Editing an antibody Fv against a YCII-related protein

The target is a YCII-related domain-containing protein from Alphaproteobacteria.

Target sequence: MAKFVLTFEDARQPNSPEAGQQQMSDYRDWLAGLGDMLVMRQLVSPQTRVVTDQGVRDAGPGGIMGFLKIEAENMEAAIAFAQQWPFLAMGTMRVAEAMDVPT

Starting VH and VL, each numbered sequentially: VH: QVQLVQSGAEVKKPGSSVKVSCKASGYTLTLNKANWVRQAPGQGLEWMGRVNADVDLEDYAEKFKKRVTITADKSTSTAYMELSSLRSEDTAVYYCARYAKGSPALKYWGQGTLVTVSS VL: EIVLTQSPDFQSVTPKEKVTITCSANSALRNLYWYQQKPDQSPKLWVHGVSNLASGVPSRFSGSGSGTDFTLTINSLEAEDAATYYCHHTQKLPLTFGGGTKVEIK

Structure prediction before any mutation:
């Protein structure tokens, strides 16, 4: 078993309260399929700021929408769950293996 | 091996509440992720809800949403299900169930707690 | 809500004969789970991921299916297989079970 970070990016915001409620429902259904795999979750506001050595700017279209940390057998298993994310038509998921930092 | 041990059978009057406990013992998996499933006499399995205390997530079947509270205490490796405003049709065996490691499959089950609601 | 409909509700089957239990969903499922329950006992995970036998499950059992239609098969019924079998899904809340199929030895 290894751990993976899944970031949700570039999803379009809902354009009505009803659409927002449906997106949250779809998200919770997807989380249900993770069972014991789910280690950590966080949704964030859609306002992403970018900081570089050149300054601070808004990200513009797209940005960070949230992340999970999951436990999965390997990268292929983590990707299989990411492929079931209900918002792939309107957003992007990045999947990366988490690193254990030695003490 | 994970062993889930539930609190004992209870007899309750209509309108009261019951709180059933479920404790993991003899194993390293914590019971901070728990599901509750009930079975009325002669009937099938009915999912009531779940908790994942690691991520502050709880979900309930709509039928129970106003009457059930599912919690987990990480420090004691114990999950609880509290059902309020009891009726005779709440007479059932109540099971706690825990996922297999890294899976949504419910592998570990408590022995069941019979709750009888009668006047 | 995803509704799981099992068929038949009840089977009485001669030993060594084949048992077929079906589970139909009202929407497509990526995974399905089967549980065995004997009287006065807790359910036991029997099959996971549609076709993967849980540890200790005899090879006479098999799971199959896709989309909305799933099957649990007992190739040659043994006495210890008399039980009620439930299908279950984890794809959408609530995480429902099928109504059960009771299998008895004739």
């Amino acid at each position: 078993m290894a751990k993976f970070v899944l970031t949700f990016e570039d999803a379009r915001q809902p354009n009505s309260p009803e659409a927002g409620q449906q997106q949250m429902s779809d998200y919770r259904d997807w989380l249900a399929g993770l069972g014991d795999m789910l280690v950590m979750r966080q949704l964030v506001s859609p306002q992403t700021r970018v900081v570089t050595d050149q300054g601070v700017r808004d990200a513009g279209p797209g940005g960070i929408m949230g992340f999970l940390k999951i436990e999965a057998e390997n990268m292929e298993a983590a990707i299989a769950f990411a492929q079931q994310w209900p918002f792939l038509a309107m957003g992007t998921m990045r999947v990366a293996e988490a690193m254990d930092v030695p003490t | 091996q994970v062993q889930l041990v539930q609190s004992g059978a209870e007899v309750k009057k209509p309108g009261s509440s019951v709180k059933v406990s479920c404790k993991a013992s003899g194993y390293t998996l914590t019971l901070n992720k728990a599901n509750w499933v009930r079975q009325a006499p002669g009937q099938g399995l009915e999912w009531m809800g779940r908790v994942n205390a690691d991520v502050d997530l709880e979900d309930y079947a709509e039928k129970f949403k106003k009457r059930v509270t599912i919690t987990a205490d990480k420090s004691t490796s114990t999950a609880y299900m509290e059902l309020s405003s009891l009726r005779s049709e709440d007479t059932a065996v109540y099971y706690c169930a825990r996922y297999a490691k890294g899976s949504p499959a419910l592998k570990y089950w408590g022995q069941g707690t019979l709750v009888t609601v009668s006047s | 809500e995803i509704v799981l409909t099992q068929s038949p509700d009840f089977q009485s089957v001669t030993p060594k004969e084949k048992v077929t239990i079906t589970c139909s969903a009202n929407s497509a499922l990526r995974n399905l789970y089967w549980y065995q329950q004997k009287p006065d006992q807790s359910p036991k995970l029997w099959v996971h991921g549609v076709s993967n036998l849980a540890s200790g499950v005899p090879s006479r059992f098999s799971g199959s299916g896709s989309g909305t239609d799933f099957t649990l098969t007992i190739n040659s019924l043994e006495a210890e297989d008399a039980a009620t079998y439930y299908c279950h899904h984890t794809q959408k809340l609530p995480l429902t079970f099928g109504g059960g199929t009771k299998v008895e030895i004739k």

All structures and binding outcomes here are computed predictions, not measurements.

Round 1. With VH R98K, VL T90I and VL K92Q, does the binder become less sticky toward the target? Prediction: Yes, less sticky. In CDR-H3, VH R98 forms a salt bridge with target D36, which lysine here fails to make. In CDR-L3, VL I90 trades a backbone hydrogen bond to target G33 for packing, while VL Q92 still rests against target D29. The lost bridge is a plausible cause, though no edit is isolated. The starting design remains the baseline.

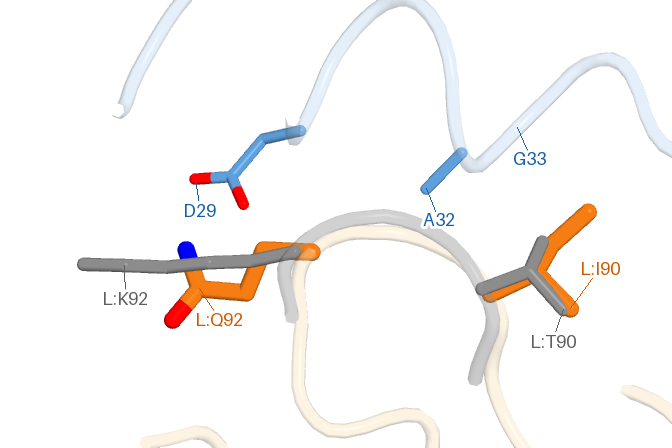
VL T90I and K92Q beside target D29, A32 and G33, with old side chains gray, new ones orange and target residues blue. Throughout, dashed lines are the polar contacts of just the one model drawn; only those that persist from model to model count as bonds in the text.

Round 2. Do VH L57Q and VH P104R disrupt association with the target? Prediction: Yes, severely. In the baseline, VH L57 of CDR-H2 lies against target R41, and VH P104 of CDR-H3 grazes target G33 through D36. The variant cannot be placed reliably, so its contacts are unknown. Losing a hydrophobic side chain or replacing a rigid proline with a bulky cation could each be responsible. Neither edit is kept.

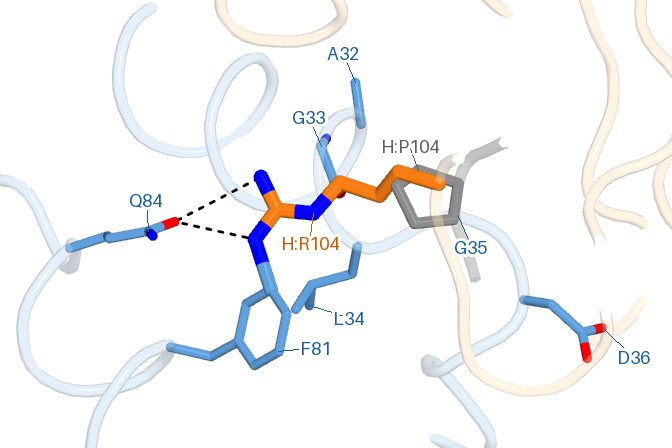
VH P104R near target A32 through D36, F81 and Q84.

Round 3. Do VL R30H and VL T90I weaken or strengthen the binder's grip? Prediction: They strengthen it. In CDR-L1, histidine stays against target Q84 but lacks arginine's hydrogen bond. VL I90 again packs against target G33 in place of a backbone hydrogen bond, and VH K33 loses its bond to the backbone of target L38. These changes, mostly losses, do not explain the gain. This variant becomes the baseline.

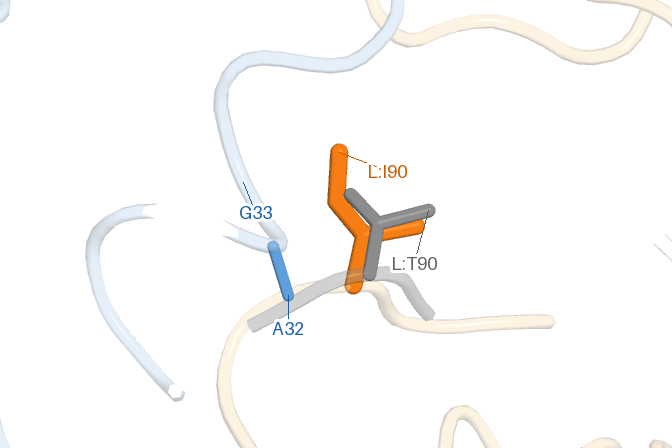
VL T90I beside target A32 and G33.

Round 4. Is binding stronger or weaker with VH G102R and VH S103Y? Prediction: Much weaker. Both original CDR-H3 residues hydrogen-bond to target D36 through their backbones, whereas the variant has no dependable bound structure. Large side chains may keep this loop from approaching closely enough. The baseline stands.

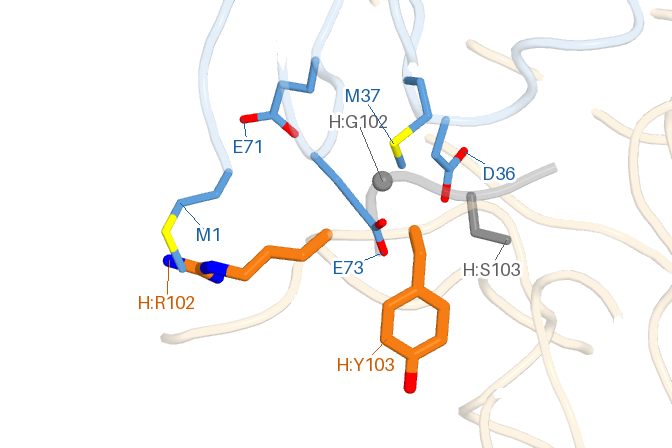
VH G102R and S103Y with target M1, D36, M37, E71 and E73.

Round 5. Is the combination of VH K107A, VL L32V and VL A54E affinity-enhancing, affinity-reducing or affinity-neutral? Prediction: About neutral. These positions, in CDR-H3, CDR-L1 and CDR-L2 respectively, make no lasting target contact before or after, which probably explains why even charge changes are tolerated. The edits are not adopted.

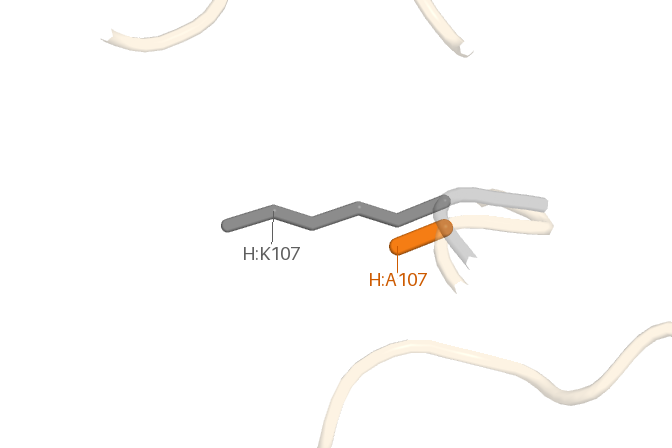
VH K107A, with no target residue close enough to draw.

Round 6. Is the target bound less tightly after VH L106I, VL L32V and VL L95W? Prediction: No, more tightly. In CDR-L3, VL L95 only brushes target A32, while tryptophan packs against it; the other edited residues make no steady contact. A broad ring covering a small helical alanine may supply the gain, though it is not tested alone. VH K33 regains its bond to target L38, while VH E58 and D59 lose their bonds to target R28 and VL I90 eases off target G33. All three edits enter the baseline.

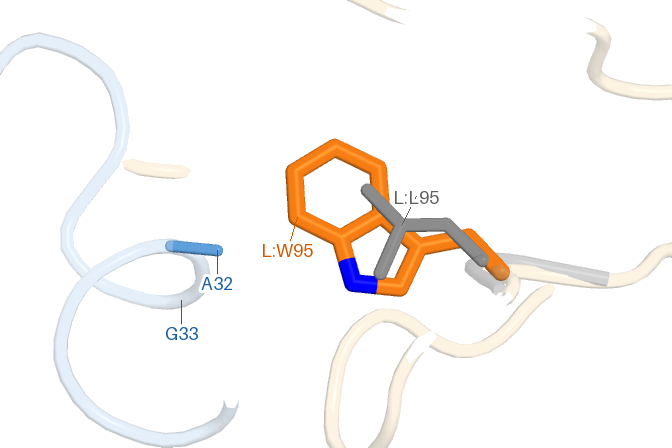
VL L95W beside target A32 and G33.

Round 7. Do VH L57M, VL I90V and VL L93W make the binder less sticky? Prediction: Yes, less sticky. In CDR-L3, VL W93 keeps the backbone hydrogen bond to target D29 but loses leucine's packing against target A32, perhaps because the ring fits poorly. VL V90, like isoleucine, only skims target G33. VH M57 adds target A32 to its contacts with L31 and R41, and salt bridges form from VH R50 to target D29 and VH D59 to target R28. Extra contacts evidently need not mean improvement, and the baseline is unchanged.

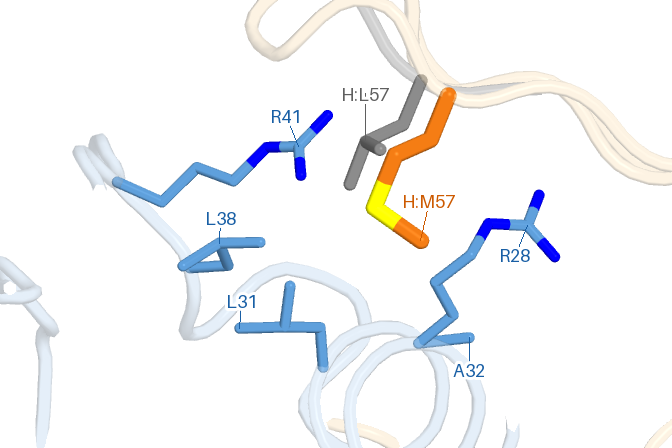
VH L57M among target R28, L31, A32, L38 and R41.

Round 8. Do VH K33Q, V55Y and L57M disrupt association? Prediction: Yes, association is disrupted. In CDR-H1, glutamine loses lysine's salt bridge to target D36 and hydrogen bond to target L38. In CDR-H2, VH Y55 bonds to the backbone of target V39 but gives up contact with target M40 and a backbone bond to target R41. VH D56 also loses its bond to target R41, and VH M57 makes only glancing contacts. These losses seem to outweigh the restored bonds from VH E58 and D59 to target R28. The edits are dropped.

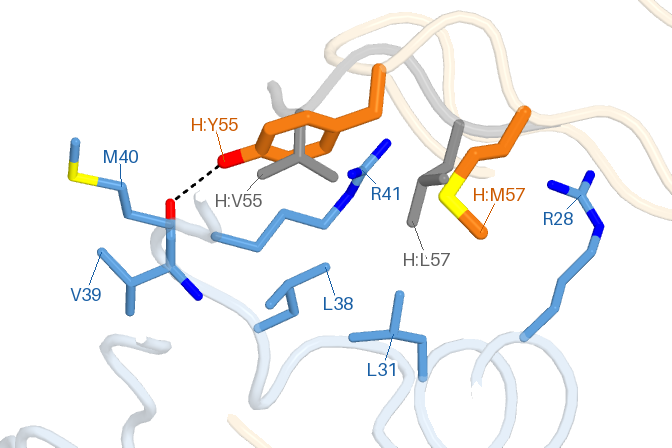
VH V55Y and L57M with target R28, L31 and L38 through R41.

Round 9. Do VH R50D, VH G102D and VL I90M weaken or strengthen the grip? Prediction: They weaken it greatly. In the baseline, VH R50 of CDR-H2 leans on target A32, VH G102 bonds to target D36, and VL I90 grazes target G33. No trustworthy arrangement emerges for the variant. New negative charge near target D36 could be repelled, but the blame cannot be assigned. The baseline stays.

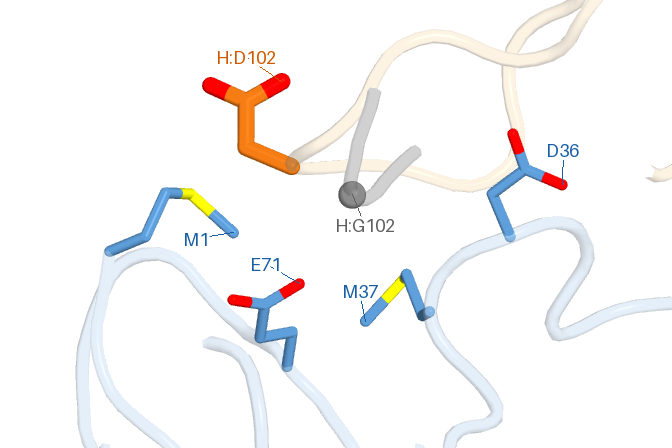
VH G102D near target M1, D36, M37 and E71.

Round 10. Which word fits binding with VH D59M and VL W95L, stronger or weaker? Prediction: Weaker, by a wide margin. In CDR-H2, VH D59 hardly reaches target A32, whereas methionine lies along target R28, L31 and A32. VH E58 and VL I90 also recover contacts. However, VL L95 largely lets go of target A32, and VH K33 loses its bond to target L38. This fits a valuable tryptophan, although removing an acid near target R28 may also hurt. Neither edit is kept.

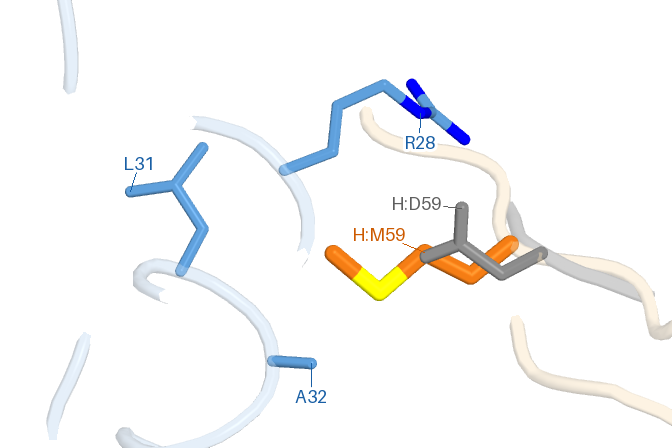
VH D59M beside target R28, L31 and A32.

Round 11. Do VH K107A and VL A54E count as affinity-enhancing, affinity-reducing or affinity-neutral? Prediction: Essentially neutral. As in round 5, neither position engages the target with either side chain. A salt bridge from VH D59 to target R28 reappears without evident benefit. The baseline is retained.

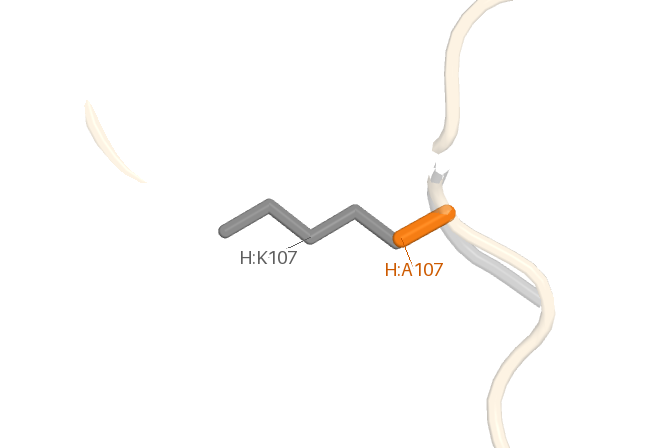
VH K107A, with no target residue within drawing range.

Round 12. Is the target held less tightly after VH Y99L and VL W95Y? Prediction: Yes, far less tightly. In the baseline, VH Y99 of CDR-H3 covers target G35 and D36, and VL W95 covers target A32. The variant's placement is too uncertain to show contacts. Smaller side chains may cover this glycine and alanine surface less well. Both edits are discarded.

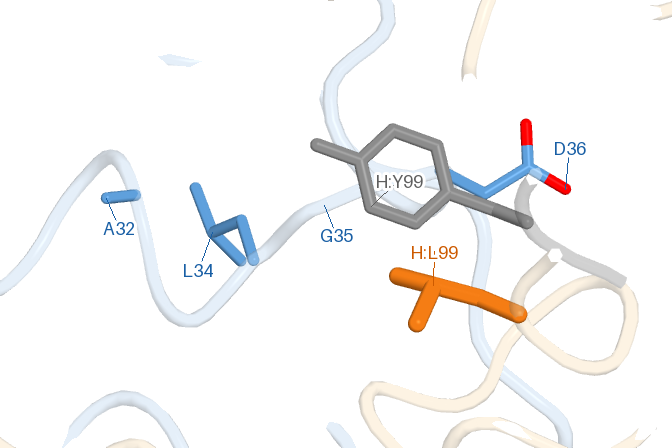
VH Y99L with target A32, L34, G35 and D36.

Round 13. With VH L57W, VH Y99H and VL W95V, does the binder become less sticky? Prediction: Yes, far less sticky. Tryptophan adds bulk where VH L57 fits against target L31 and R41, while the other edits shrink the side chains over target G35, D36 and A32. Crowding and lost coverage are both possible, but there is no reliable complex to distinguish them. The baseline holds.

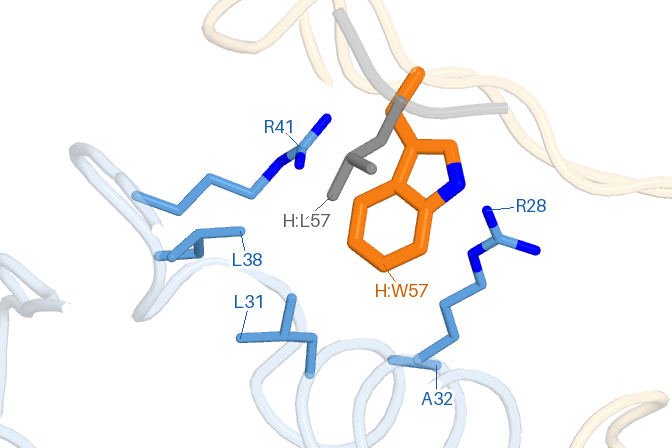
VH L57W among target R28, L31, A32, L38 and R41.

Round 14. Do VH N52D and VL V50T disrupt association? Prediction: No, association is promoted. VH position 52, in CDR-H2, only skims target G35 and L38 either way, and VL position 50, in CDR-L2, has no steady contact. Elsewhere, VH L57, E58 and D59 engage target R28 through packing, a backbone hydrogen bond and a salt bridge, while VH K33 loses its bridge to target D36. The benefit may be indirect, through a resettling of CDR-H2. Both edits join the baseline.

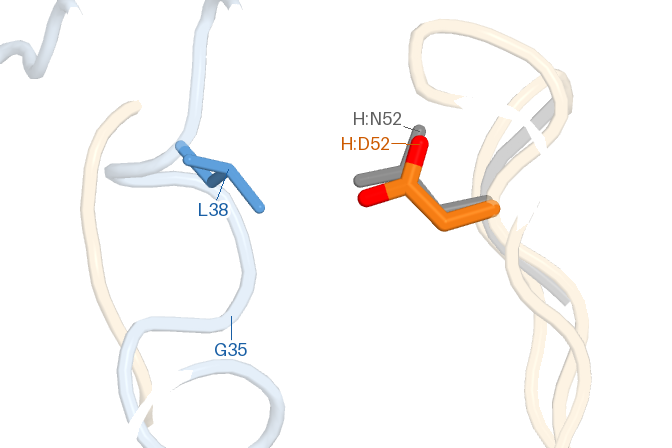
VH N52D beside target G35 and L38.

Round 15. Do VH R98K, G102E and S103D weaken or strengthen the grip? Prediction: They weaken it sharply. VH K98 preserves the salt bridge to target D36 this time, but VH E102 and D103 lose their backbone bonds to it and make no other stable contact. Repulsion between these CDR-H3 acids and the target aspartate is a likely reason. Nothing carries forward.

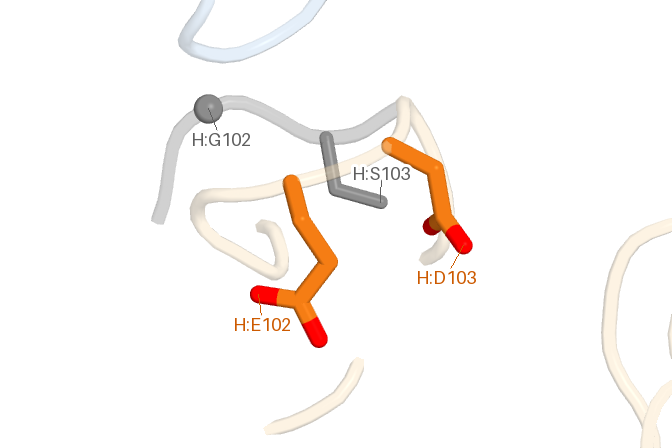
VH G102E and S103D, with the old binder laid onto the new pose and no target residue close enough to draw.

Round 16. Is binding stronger or weaker after VL H30R and VL I90T? Prediction: Neither; about equal. Arginine rests against target Q84 as histidine does, and threonine, like isoleucine, just brushes target G33. VH L57 slips off target R28. Undoing round 3 thus costs little, suggesting that its benefit depends on the surrounding sequence. The baseline keeps VL H30 and I90.

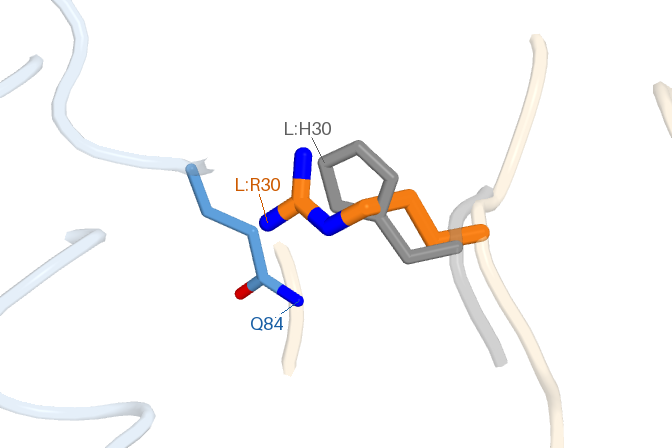
VL H30R beside target Q84.

Round 17. Are VH D56S and VH G102A together affinity-enhancing, affinity-reducing or affinity-neutral? Prediction: Roughly neutral. VH S56 in CDR-H2 keeps the hydrogen bond to target R41, and VH A102 keeps the one to target D36. Both bonds use the binder's backbone, which may be why small replacements are tolerated. Alanine also meets target M1 and E71, without a net gain. The baseline is unchanged.

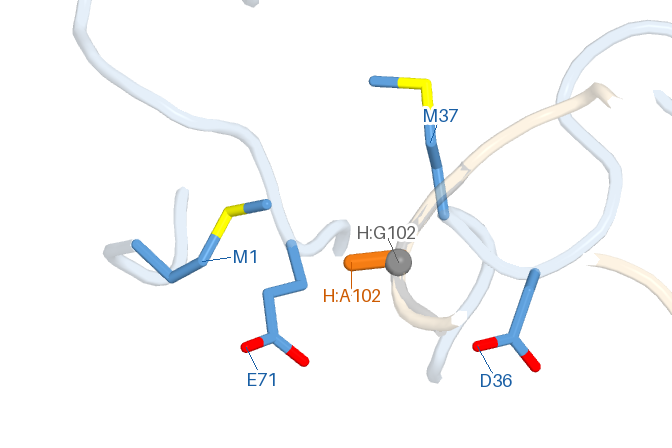
VH G102A with target M1, D36, M37 and E71.

Round 18. Is the target bound less tightly after VH R98K and VH G102D? Prediction: Yes, much less tightly. Lysine maintains the bridge to target D36, but VH D102 and the unedited VH S103 lose their backbone bonds to it. VH L57 also leaves target R28, and VL H30 leaves target Q84. Since alanine is tolerated at VH position 102, aspartate's charge or greater size is the likelier problem. The edits are not kept.

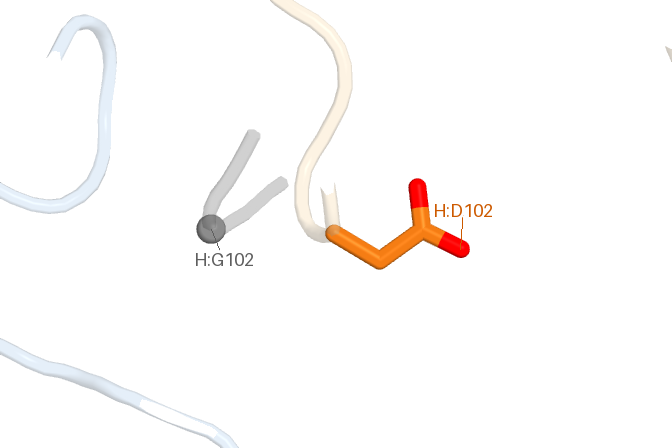
VH G102D, with the old binder overlaid on the new pose and no target residue near enough to show.

The best design is the baseline from round 14, which is predicted to bind far better than the start and has a confidently modelled interface. It carries VH N52D and L106I with VL R30H, L32V, V50T, T90I and L95W.

Final sequences: VH: QVQLVQSGAEVKKPGSSVKVSCKASGYTLTLNKANWVRQAPGQGLEWMGRVDADVDLEDYAEKFKKRVTITADKSTSTAYMELSSLRSEDTAVYYCARYAKGSPAIKYWGQGTLVTVSS VL: EIVLTQSPDFQSVTPKEKVTITCSANSALHNVYWYQQKPDQSPKLWVHGTSNLASGVPSRFSGSGSGTDFTLTINSLEAEDAATYYCHHIQKLPWTFGGGTKVEIK

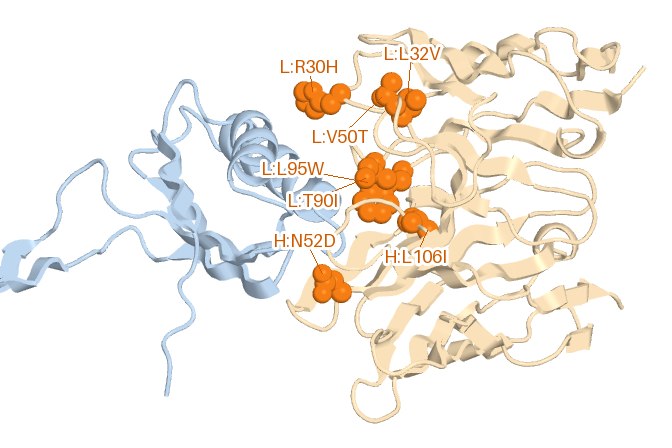
The whole final complex, with the target pale blue, the binder pale orange and side chains that differ from the start as orange spheres.

What does this target want from a binder? The predictions favor a close fit around the loop bearing target D36: a positive VH R98 for the salt bridge, VH K33 alongside, a tyrosine ring at VH Y99, and small, uncharged residues at VH positions 102 and 103 whose backbones can hydrogen-bond to it. Next to them, VH P104 rests against target M37.

Between the target's R41 strand and R28 helix, they favor moderately sized hydrophobic residues, VH V55 and L57, supported by backbone hydrogen bonds and an acidic VH D59 facing target R28. Around target A32, they favor a broad ring at VL W95 together with VL L93 and VH R50. Because the edits come in groups, these individual preferences remain inferences.

The predictions argue against acidic or bulky residues at VH positions 102 and 103, smaller replacements for VH Y99 or VL W95, and large rings in place of VH V55, VH L57 or VL L93.